# Shaping a minibinder for a VapC toxin

The target is a VapC family toxin from a type II toxin-antitoxin system of *Deinococcus*, or possibly one domain of that protein. The site combines a β-strand with neighboring loops and helices.

Target sequence: MSVLYLDSSALAKLYLRENEAQRQQVMALADAADEVASSAIAFTEVASAFSRNFHEARLSETQYWEHFNDFEQDWQSVTQIAVAPLVSSRASQLLKAQARLRAMDAIHLASALIVREAQPLLFLSFDDELNGVAQKLMPEAMA

Starting 72-residue minibinder: MKVEVEAFGYEMHGKVVARAIITRTDEETGFVTQKTHRIAVDSKAKSEEELEREIEELRKKALEIGKLLAAQ

Here is the predicted structure of the unmutated complex.
């Protein structure tokens, strides 16, 4: 059973329509996977991207609600990994080992690594810093 | 494997929204995953008391759906 792990940058591409090739990549990989997973924090991170785009006038109020509703419906199909002690402990170890890793990125990476220990995993992010660390730790899982 | 279901509701933008949360805990490792189920309806409430009743009714419906989903 294969898992596609998406961080918030990958999830947001489905809605913000900034890069059609990236959006199509996310859609294609999600269609092929047996399961789509992300961290529970991804909900708030994607909501933050919608809010920022609205406040910066890149989304109308109508577009904001359309994207938010679409995301909320899709989110029901996502397996959410909670930030429980197992994940937060692993994330803290990653942060110590990786000088440039941000806390939210460490949570995503820790969540993905724990799933990878039990199941075949593909990891997809469009964040260069996160991908740099992910490439070192799970090169075979990089989408 | 421990499975828990809870639900909560709220009002937002003239809609009543409720969510069921299905939490699965691997008791050996402490790994926790969740799935959510969202339902929403337009509010017909004309008072705070009617709104609170609408929210609670939808929350109960979400809880029942969540229990069914948790049982597979």
């Amino acid at each position: 059973m294969s898992v596609l792990y998406l961080d918030s940058s990958a999830l947001a591409k489905l809605y913000l329509r900034e890069n059609e090739a990236q959006r199509q990549q996310v859609m294609a990989l999600a269609d092929a996977a047996d399961e789509v997973a992300s961290s529970a924090i991804a909900f708030t991170e994607v909501a933050s991207a919608f809010s920022r785009n609205f406040h910066e006038a890149r989304l109308s109020e109508t577009q904001y609600w359309e994207h938010f509703n679409d995301f909320e419906q899709d989110w029901q199909s996502v397996t959410q990994i909670a930030v429980a002690p197992l994940v937060s402990s692993r994330a803290s170890q990653l942060l110590k080992a990786q000088a440039r890793l941000r806390a939210m990125d460490a949570i995503h990476l820790a969540s993905a690594l724990i799933v990878r220990e039990a199941q075949p995993l593909l990891f997809l992010s469009f964040d260069d810093e996160l991908n740099g660390v992910a490439q070192k730790l799970m090169p075979e899982a990089m989408a | 494997m421990k499975v828990e279901v809870e639900a909560f509701g709220y009002e937002m933008h003239g809609k009543v929204v409720a969510r069921a949360i299905i939490t699965r805990t691997d008791e050996e490792t402490g790994f926790v995953t969740q799935k959510t189920h969202r339902i929403a309806v337009d509010s017909k409430a004309k008072s705070e008391e009617e709104l609170e009743r609408e929210i609670e009714e939808l929350r109960k419906k979400a809880l029942e759906i969540g229990k069914l989903l948790a049982a597979q």

The target's strand runs through T79, Q80 and I81. Hydrophobic L86 and I114 lie toward one end of the site, while W65 and polar N69, E72 and Q76 lie toward the other. The binder's third strand pairs with the target through backbone hydrogen bonds.

All structures and outcomes here are computed and would need experiments to confirm them. Each step modifies the template, the best design so far, which is replaced only when a variant improves on it.

## K35Y/T36Y

In the binder's third strand, K35 rests against target V78 and T79, and T36 hydrogen-bonds to target Q80. What's the verdict on two tyrosines? Predicted binding is far weaker, with no reliable placement of the binder. The bulky rings may crowd the paired strands.

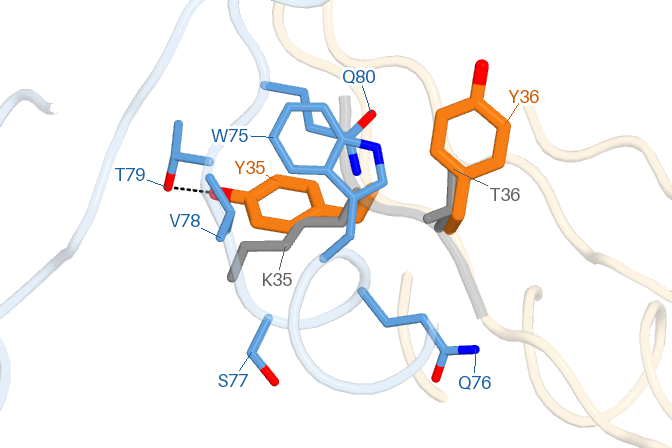
K35Y/T36Y near target V78, T79 and Q80, with old side chains gray, new ones orange and target residues blue. Each close-up shows one of several predicted models, with close polar atoms joined by dashes; the description keeps to bonds found in a majority of the models.

## F31L/K35E/T36A

Binder F31 nestles among target I81, L86, I114 and V115. Is shrinking it likely to hurt, alongside changes at 35 and 36? Yes, severely, in the prediction. No dependable complex emerges, so the smaller side chain, reversed charge and lost hydroxyl all remain suspects.

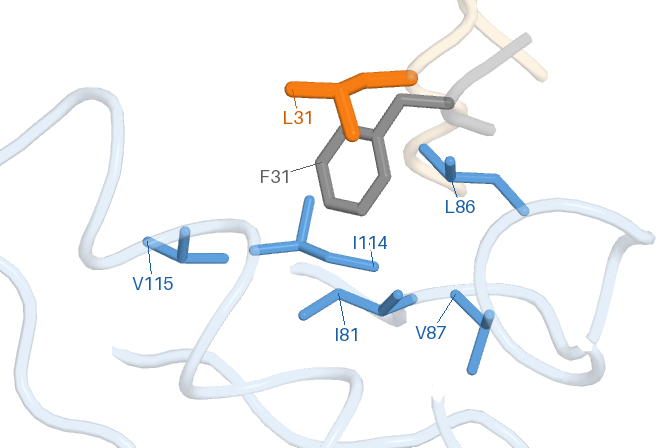
F31L overlaid on the template's pose, near target I81, L86 and I114.

## R19M/T36I

Binder R19, in the second strand, forms a salt bridge with target E72. Does binding drop when it and T36 turn hydrophobic? No, it is predicted to stay about level. M19 has no lasting contact, and I36 only grazes target W75, Q76 and Q80, so both original polar contacts look dispensable.

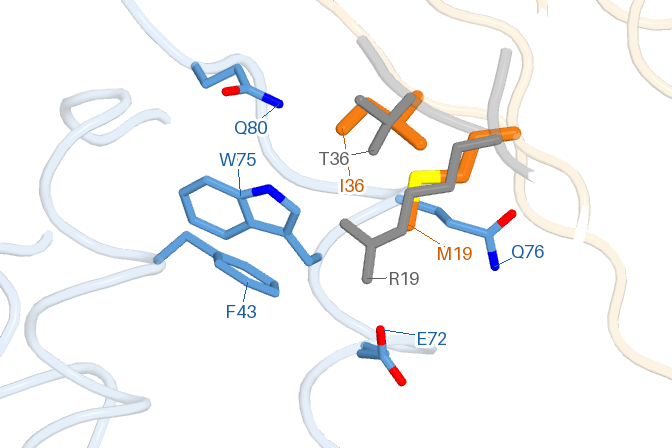
R19M/T36I with target E72, W75, Q76 and Q80.

## F31V/Q34N/T36S

These substitutions shorten binder F31, T36 and Q34, whose backbone pairs with target Q80. Does the variant gain or lose affinity? It loses predicted affinity. N34 keeps the pairing, but V31 only skims target L86 and I114, and S36 makes faint contacts. Valine may be too short for the hydrophobic patch, though its effect is not isolated.

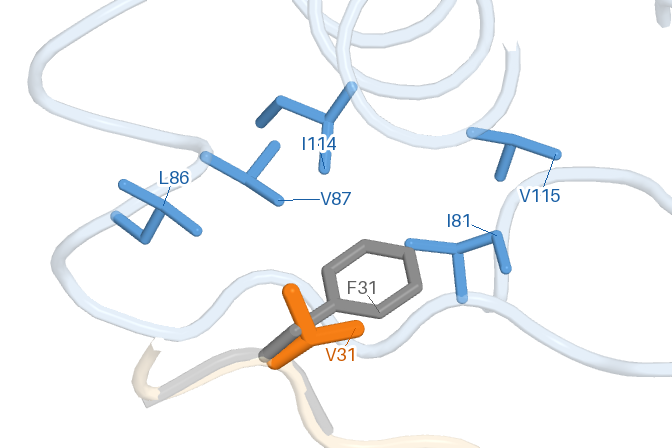
F31V facing target I81, L86 and I114.

## R19Q/Q34I/K35F

Binder R19, Q34 and K35 meet target E72, Q80 and the V78–T79 stretch, respectively. Should we expect a boost from replacing all three? No, expect a steep decline. The binder's position becomes uncertain; a ring at 35 is again a possible cause.

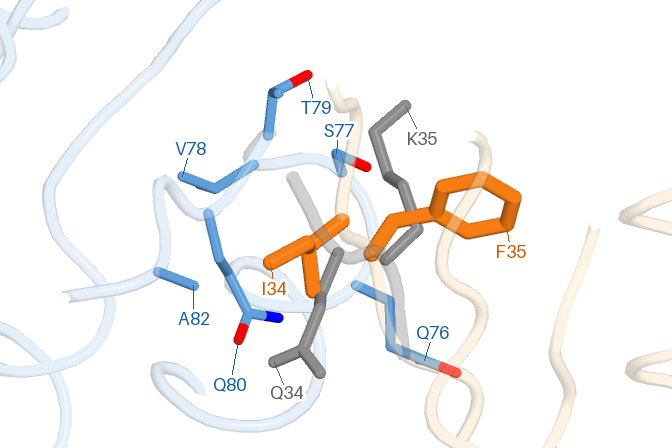
Q34I/K35F overlaid on the template's pose, near target V78, T79 and Q80.

## R19P/F31L

This step alters the binder's salt bridge to target E72 and its ring in the hydrophobic patch. What's the verdict? Favorable: predicted binding is stronger, and this becomes the template. P19 makes no persistent contact, while L31 leans on target L86. These contacts don't explain the gain.

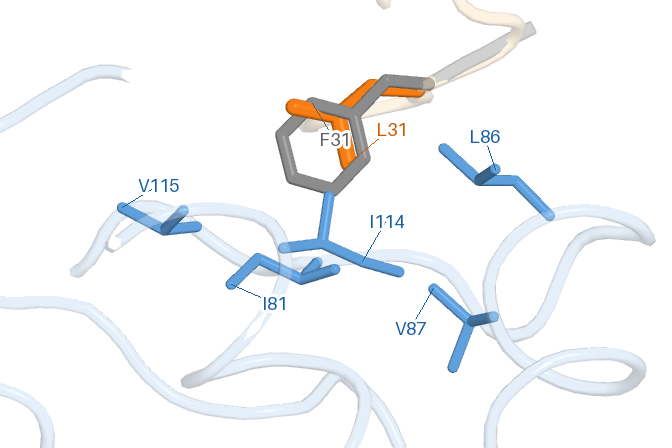
F31L beside target I81, L86 and I114.

## T29V/V32T

Binder T29, in a loop, brushes target L86. V32 pairs its backbone with target A82 and sits against A82 and A84. Is swapping these residue types likely to hurt? Yes, the modelled interaction suffers badly, with no trustworthy placement. A hydroxyl may suit the alanines poorly, or the loop may need its threonine.

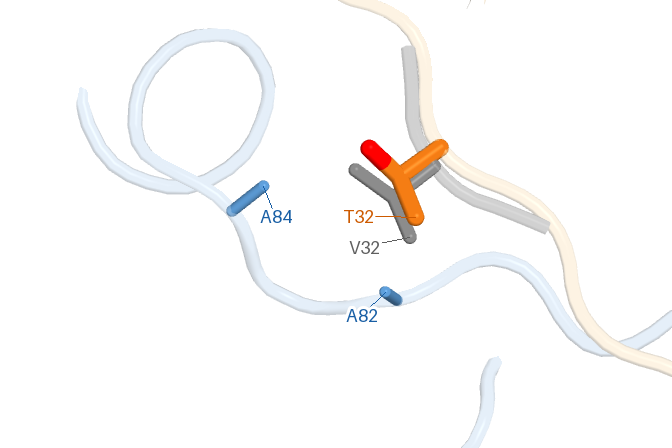
V32T beside target A82 and A84.

## L31F/R38Q

Binder L31 touches target L86, while R38 forms a salt bridge with target E72 and a backbone hydrogen bond to Q76. Does binding go down with these substitutions? Yes, predicted binding falls sharply.

F31 covers more of the patch, and Q38 still bonds to target Q76. However, the salt bridge disappears, as does binder T36's bond to target Q80. Losing the positive charge plausibly matters most.

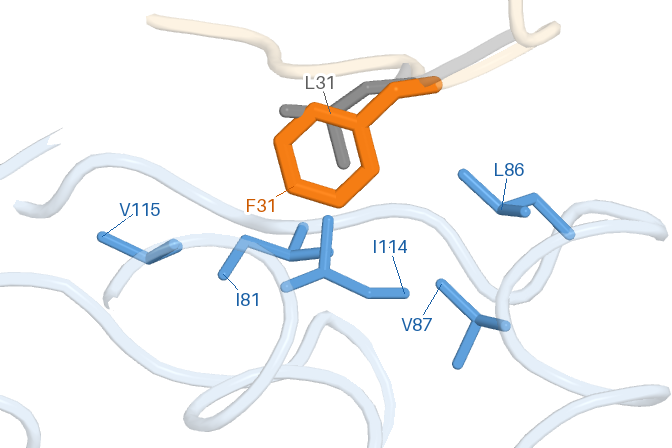
L31F among target I81, L86, V87, I114 and V115.

## L31F/E54Q

The same substitution beside target L86 now comes with one at binder E54, a helix residue without stable target contact. Is affinity gained or lost? Neither; computed affinity is roughly conserved, and the template keeps L31. F31 again spreads across the patch without evident benefit, which points toward R38Q as the previous step's problem.

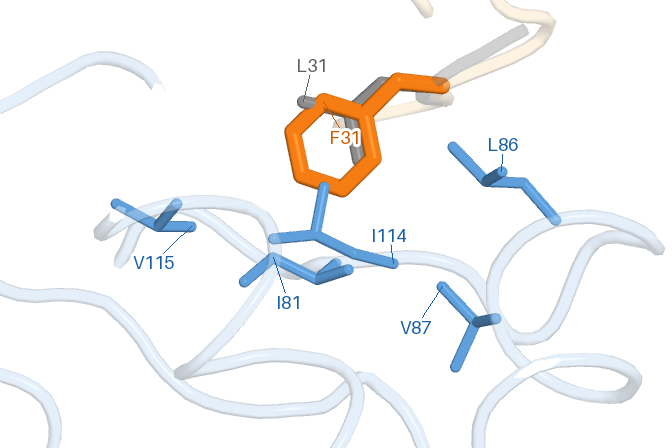
L31F near target I81, L86, I114 and V115.

## Y10F/H37E

Binder Y10, in the first strand, lightly touches target E72, and H37 grazes target Q76. Should we expect a boost? No, expect a large decline, with no clear docking arrangement. Glutamate may be unwelcome near the target's acidic E72, or the tyrosine hydroxyl may matter.

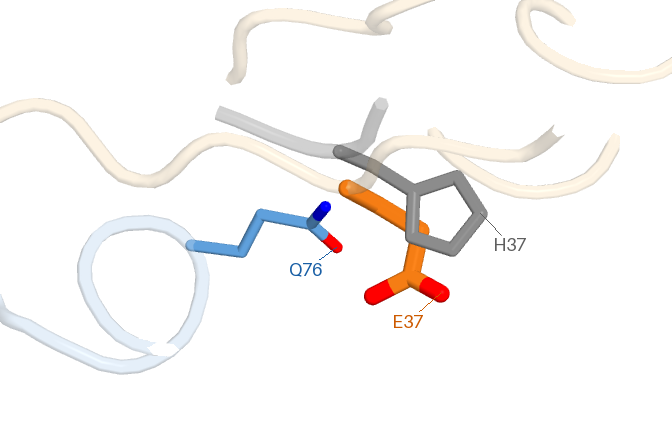
H37E beside target Q76.

## M12F/K35Y

Binder M12 lies against target W65, and K35 against target V78 and T79. What's the verdict on aromatics at both? Unfavorable: predicted binding is much weaker, and the complex is poorly defined. A ring at 35 again looks suspect, although it is never tested alone.

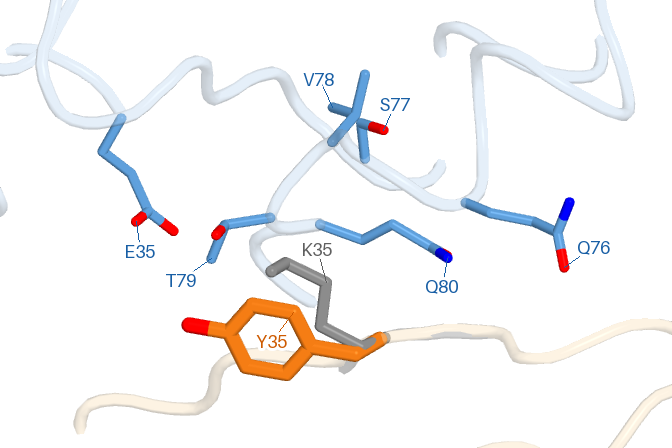
K35Y overlaid on the template's pose, near target V78 and T79.

## P19M/Q34M/A40E

Binder Q34 pairs with and rests against target Q80, whereas P19 and A40 have no regular target partner. Is this trio likely to hurt? No, it is predicted to help, and all three substitutions enter the template.

M34 keeps the backbone bond and reaches target A82 as well as Q80, while M19 and E40 remain unengaged. Binder L31 gains contact with target I114, though packing against target W65 and E72 is lost. Methionine's flexible, nonpolar chain may suit A82, but it cannot take sole credit.

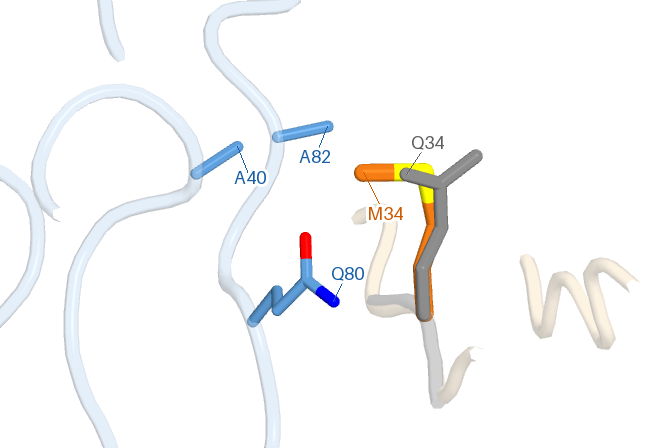
Q34M with target A40, Q80 and A82.

## K35E/H37N/R38K

Binder K35 now lies along target S77, V78 and T79, H37 bonds to target Q76, and R38 bridges to target E72. Does binding drop when all three change? Yes, predicted binding plunges, leaving no credible pose. Since lysine preserves the charge at 38, the reversal at 35 seems a likelier cause.

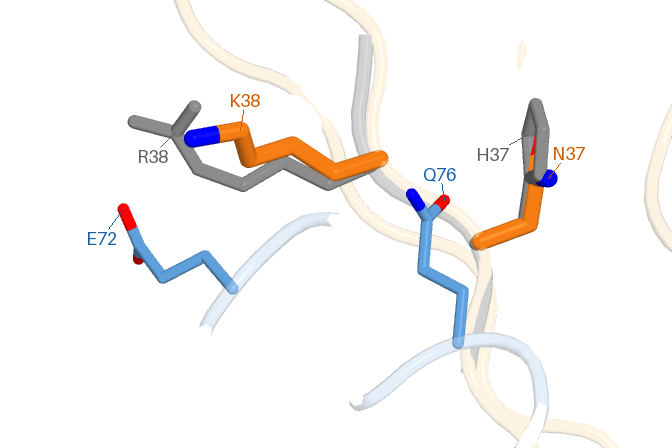
H37N/R38K overlaid on the template's pose, near target E72 and Q76.

## H13P/E52Q

Neither the binder's loop residue H13 nor its helix residue E52 currently holds a target contact. Does replacing them gain or lose affinity? Neither; predicted affinity hardly moves, and the template stands. The new residues also make no consistent contact.

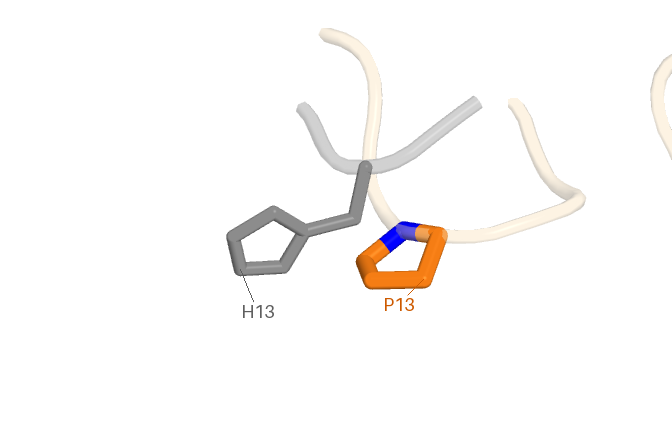
H13P, with no target residue close enough to draw.

## G30I/V32P/K35E

Binder G30 skims target L86, V32 pairs with target A82, and K35 lines target S77 through T79. Should we expect a boost here? No, expect far weaker binding, with no convincing placement. Proline lacks the backbone NH used in strand pairing, so it may disrupt this edge, though either companion could also be responsible.

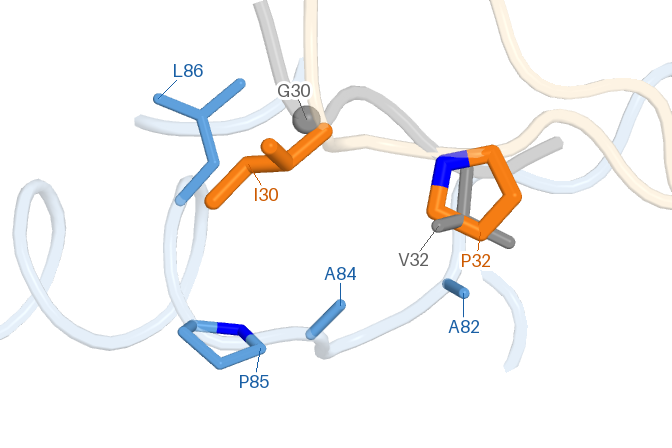
G30I/V32P overlaid on the template's pose, near target A82, A84 and L86.

## V32Q/R38K

Binder V32 contacts target A82 and A84, and R38 engages target E72 and Q76. What's the verdict? No real change is predicted, so the template stays. Q32 loses A84 but keeps its backbone bond, and K38 retains both the salt bridge and the hydrogen bond. Pairing and charge seem to matter more here than exact identity.

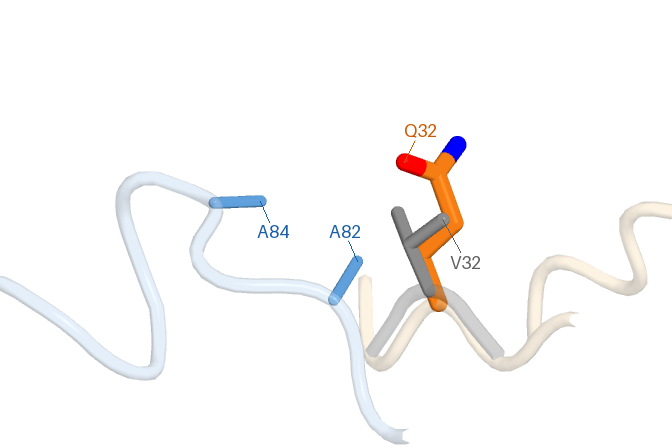
V32Q beside target A82 and A84.

## H13P/D42P

Binder H13 and third-strand D42 both lack lasting target contacts. Are two prolines likely to hurt? No, they are predicted to help, and both join the template.

P13 and M12 now settle against target W65, M12 also meets target N69, and Y10 hydrogen-bonds to target E72. Binder L31 loses target I114, and H37 its bond to target Q76. Since H13P brings no gain alongside E52Q, D42P or the proline pair may be shifting the backbone favorably.

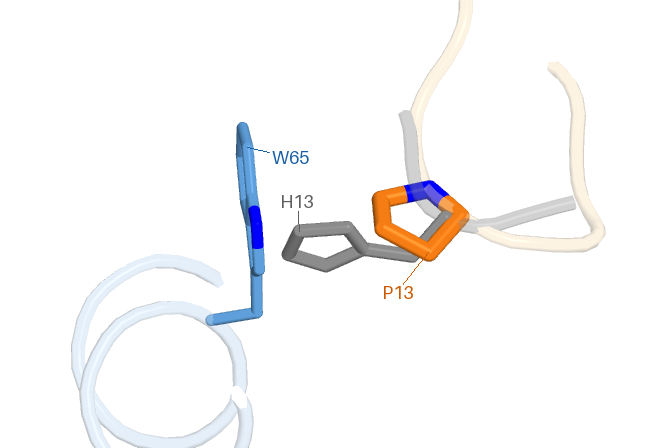
H13P near target W65, with the old binder overlaid on the new pose.

## L31Q/E40L

Binder L31 rests on target L86, and E40 brushes target N69 and Q73. Does this variant gain or lose affinity? It loses a great deal of predicted affinity. Q31 only skims the hydrophobic patch, L40 finds no stable partner, and binder K15 loses its hydrogen bond to target N69. A polar amide probably suits the patch poorly, though E40L may contribute.

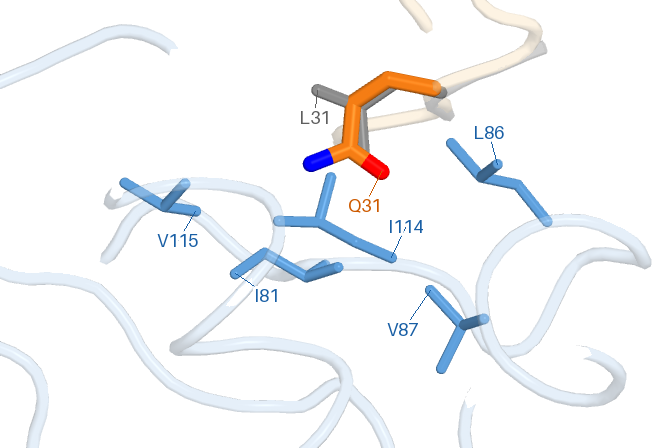
L31Q facing target L86, I114 and V115.

## What this target wants

The best design comes from the H13P/D42P step. It carries H13P/R19M/F31L/Q34M/A40E/D42P relative to the start and is predicted to bind far better, with a confidently modelled interface.

Final sequence: MKVEVEAFGYEMPGKVVAMAIITRTDEETGLVTMKTHRIEVPSKAKSEEELEREIEELRKKALEIGKLLAAQ

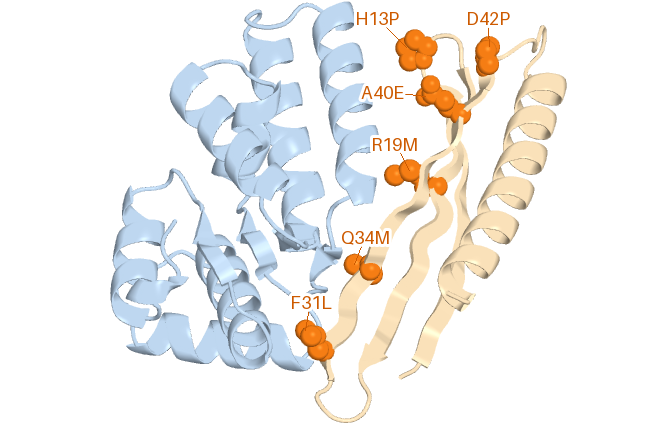
The final complex, with the target pale blue, the binder pale orange and side chains that differ from the start as orange spheres.

The predictions favor a binder strand whose positions 32 and 34 pair with the backbone of target A82 and Q80, with methionine fitting well at 34. Binder T33 and K35 continue the contact along target T79 and V78. At one end, leucine or phenylalanine at 31 suits the patch around target L86. At the other, arginine or lysine at 38 complements target E72. Binder Y10 and K15 add hydrogen bonds to target E72 and N69, while nonpolar M12 and P13 cover target W65.

The predictions disfavor designs with an aromatic or glutamate at binder position 35, valine or glutamine at 31, proline or threonine at 32, glutamate or asparagine at 37, or glutamine at 38. Each of these appears only alongside other substitutions, so treat them as cautions.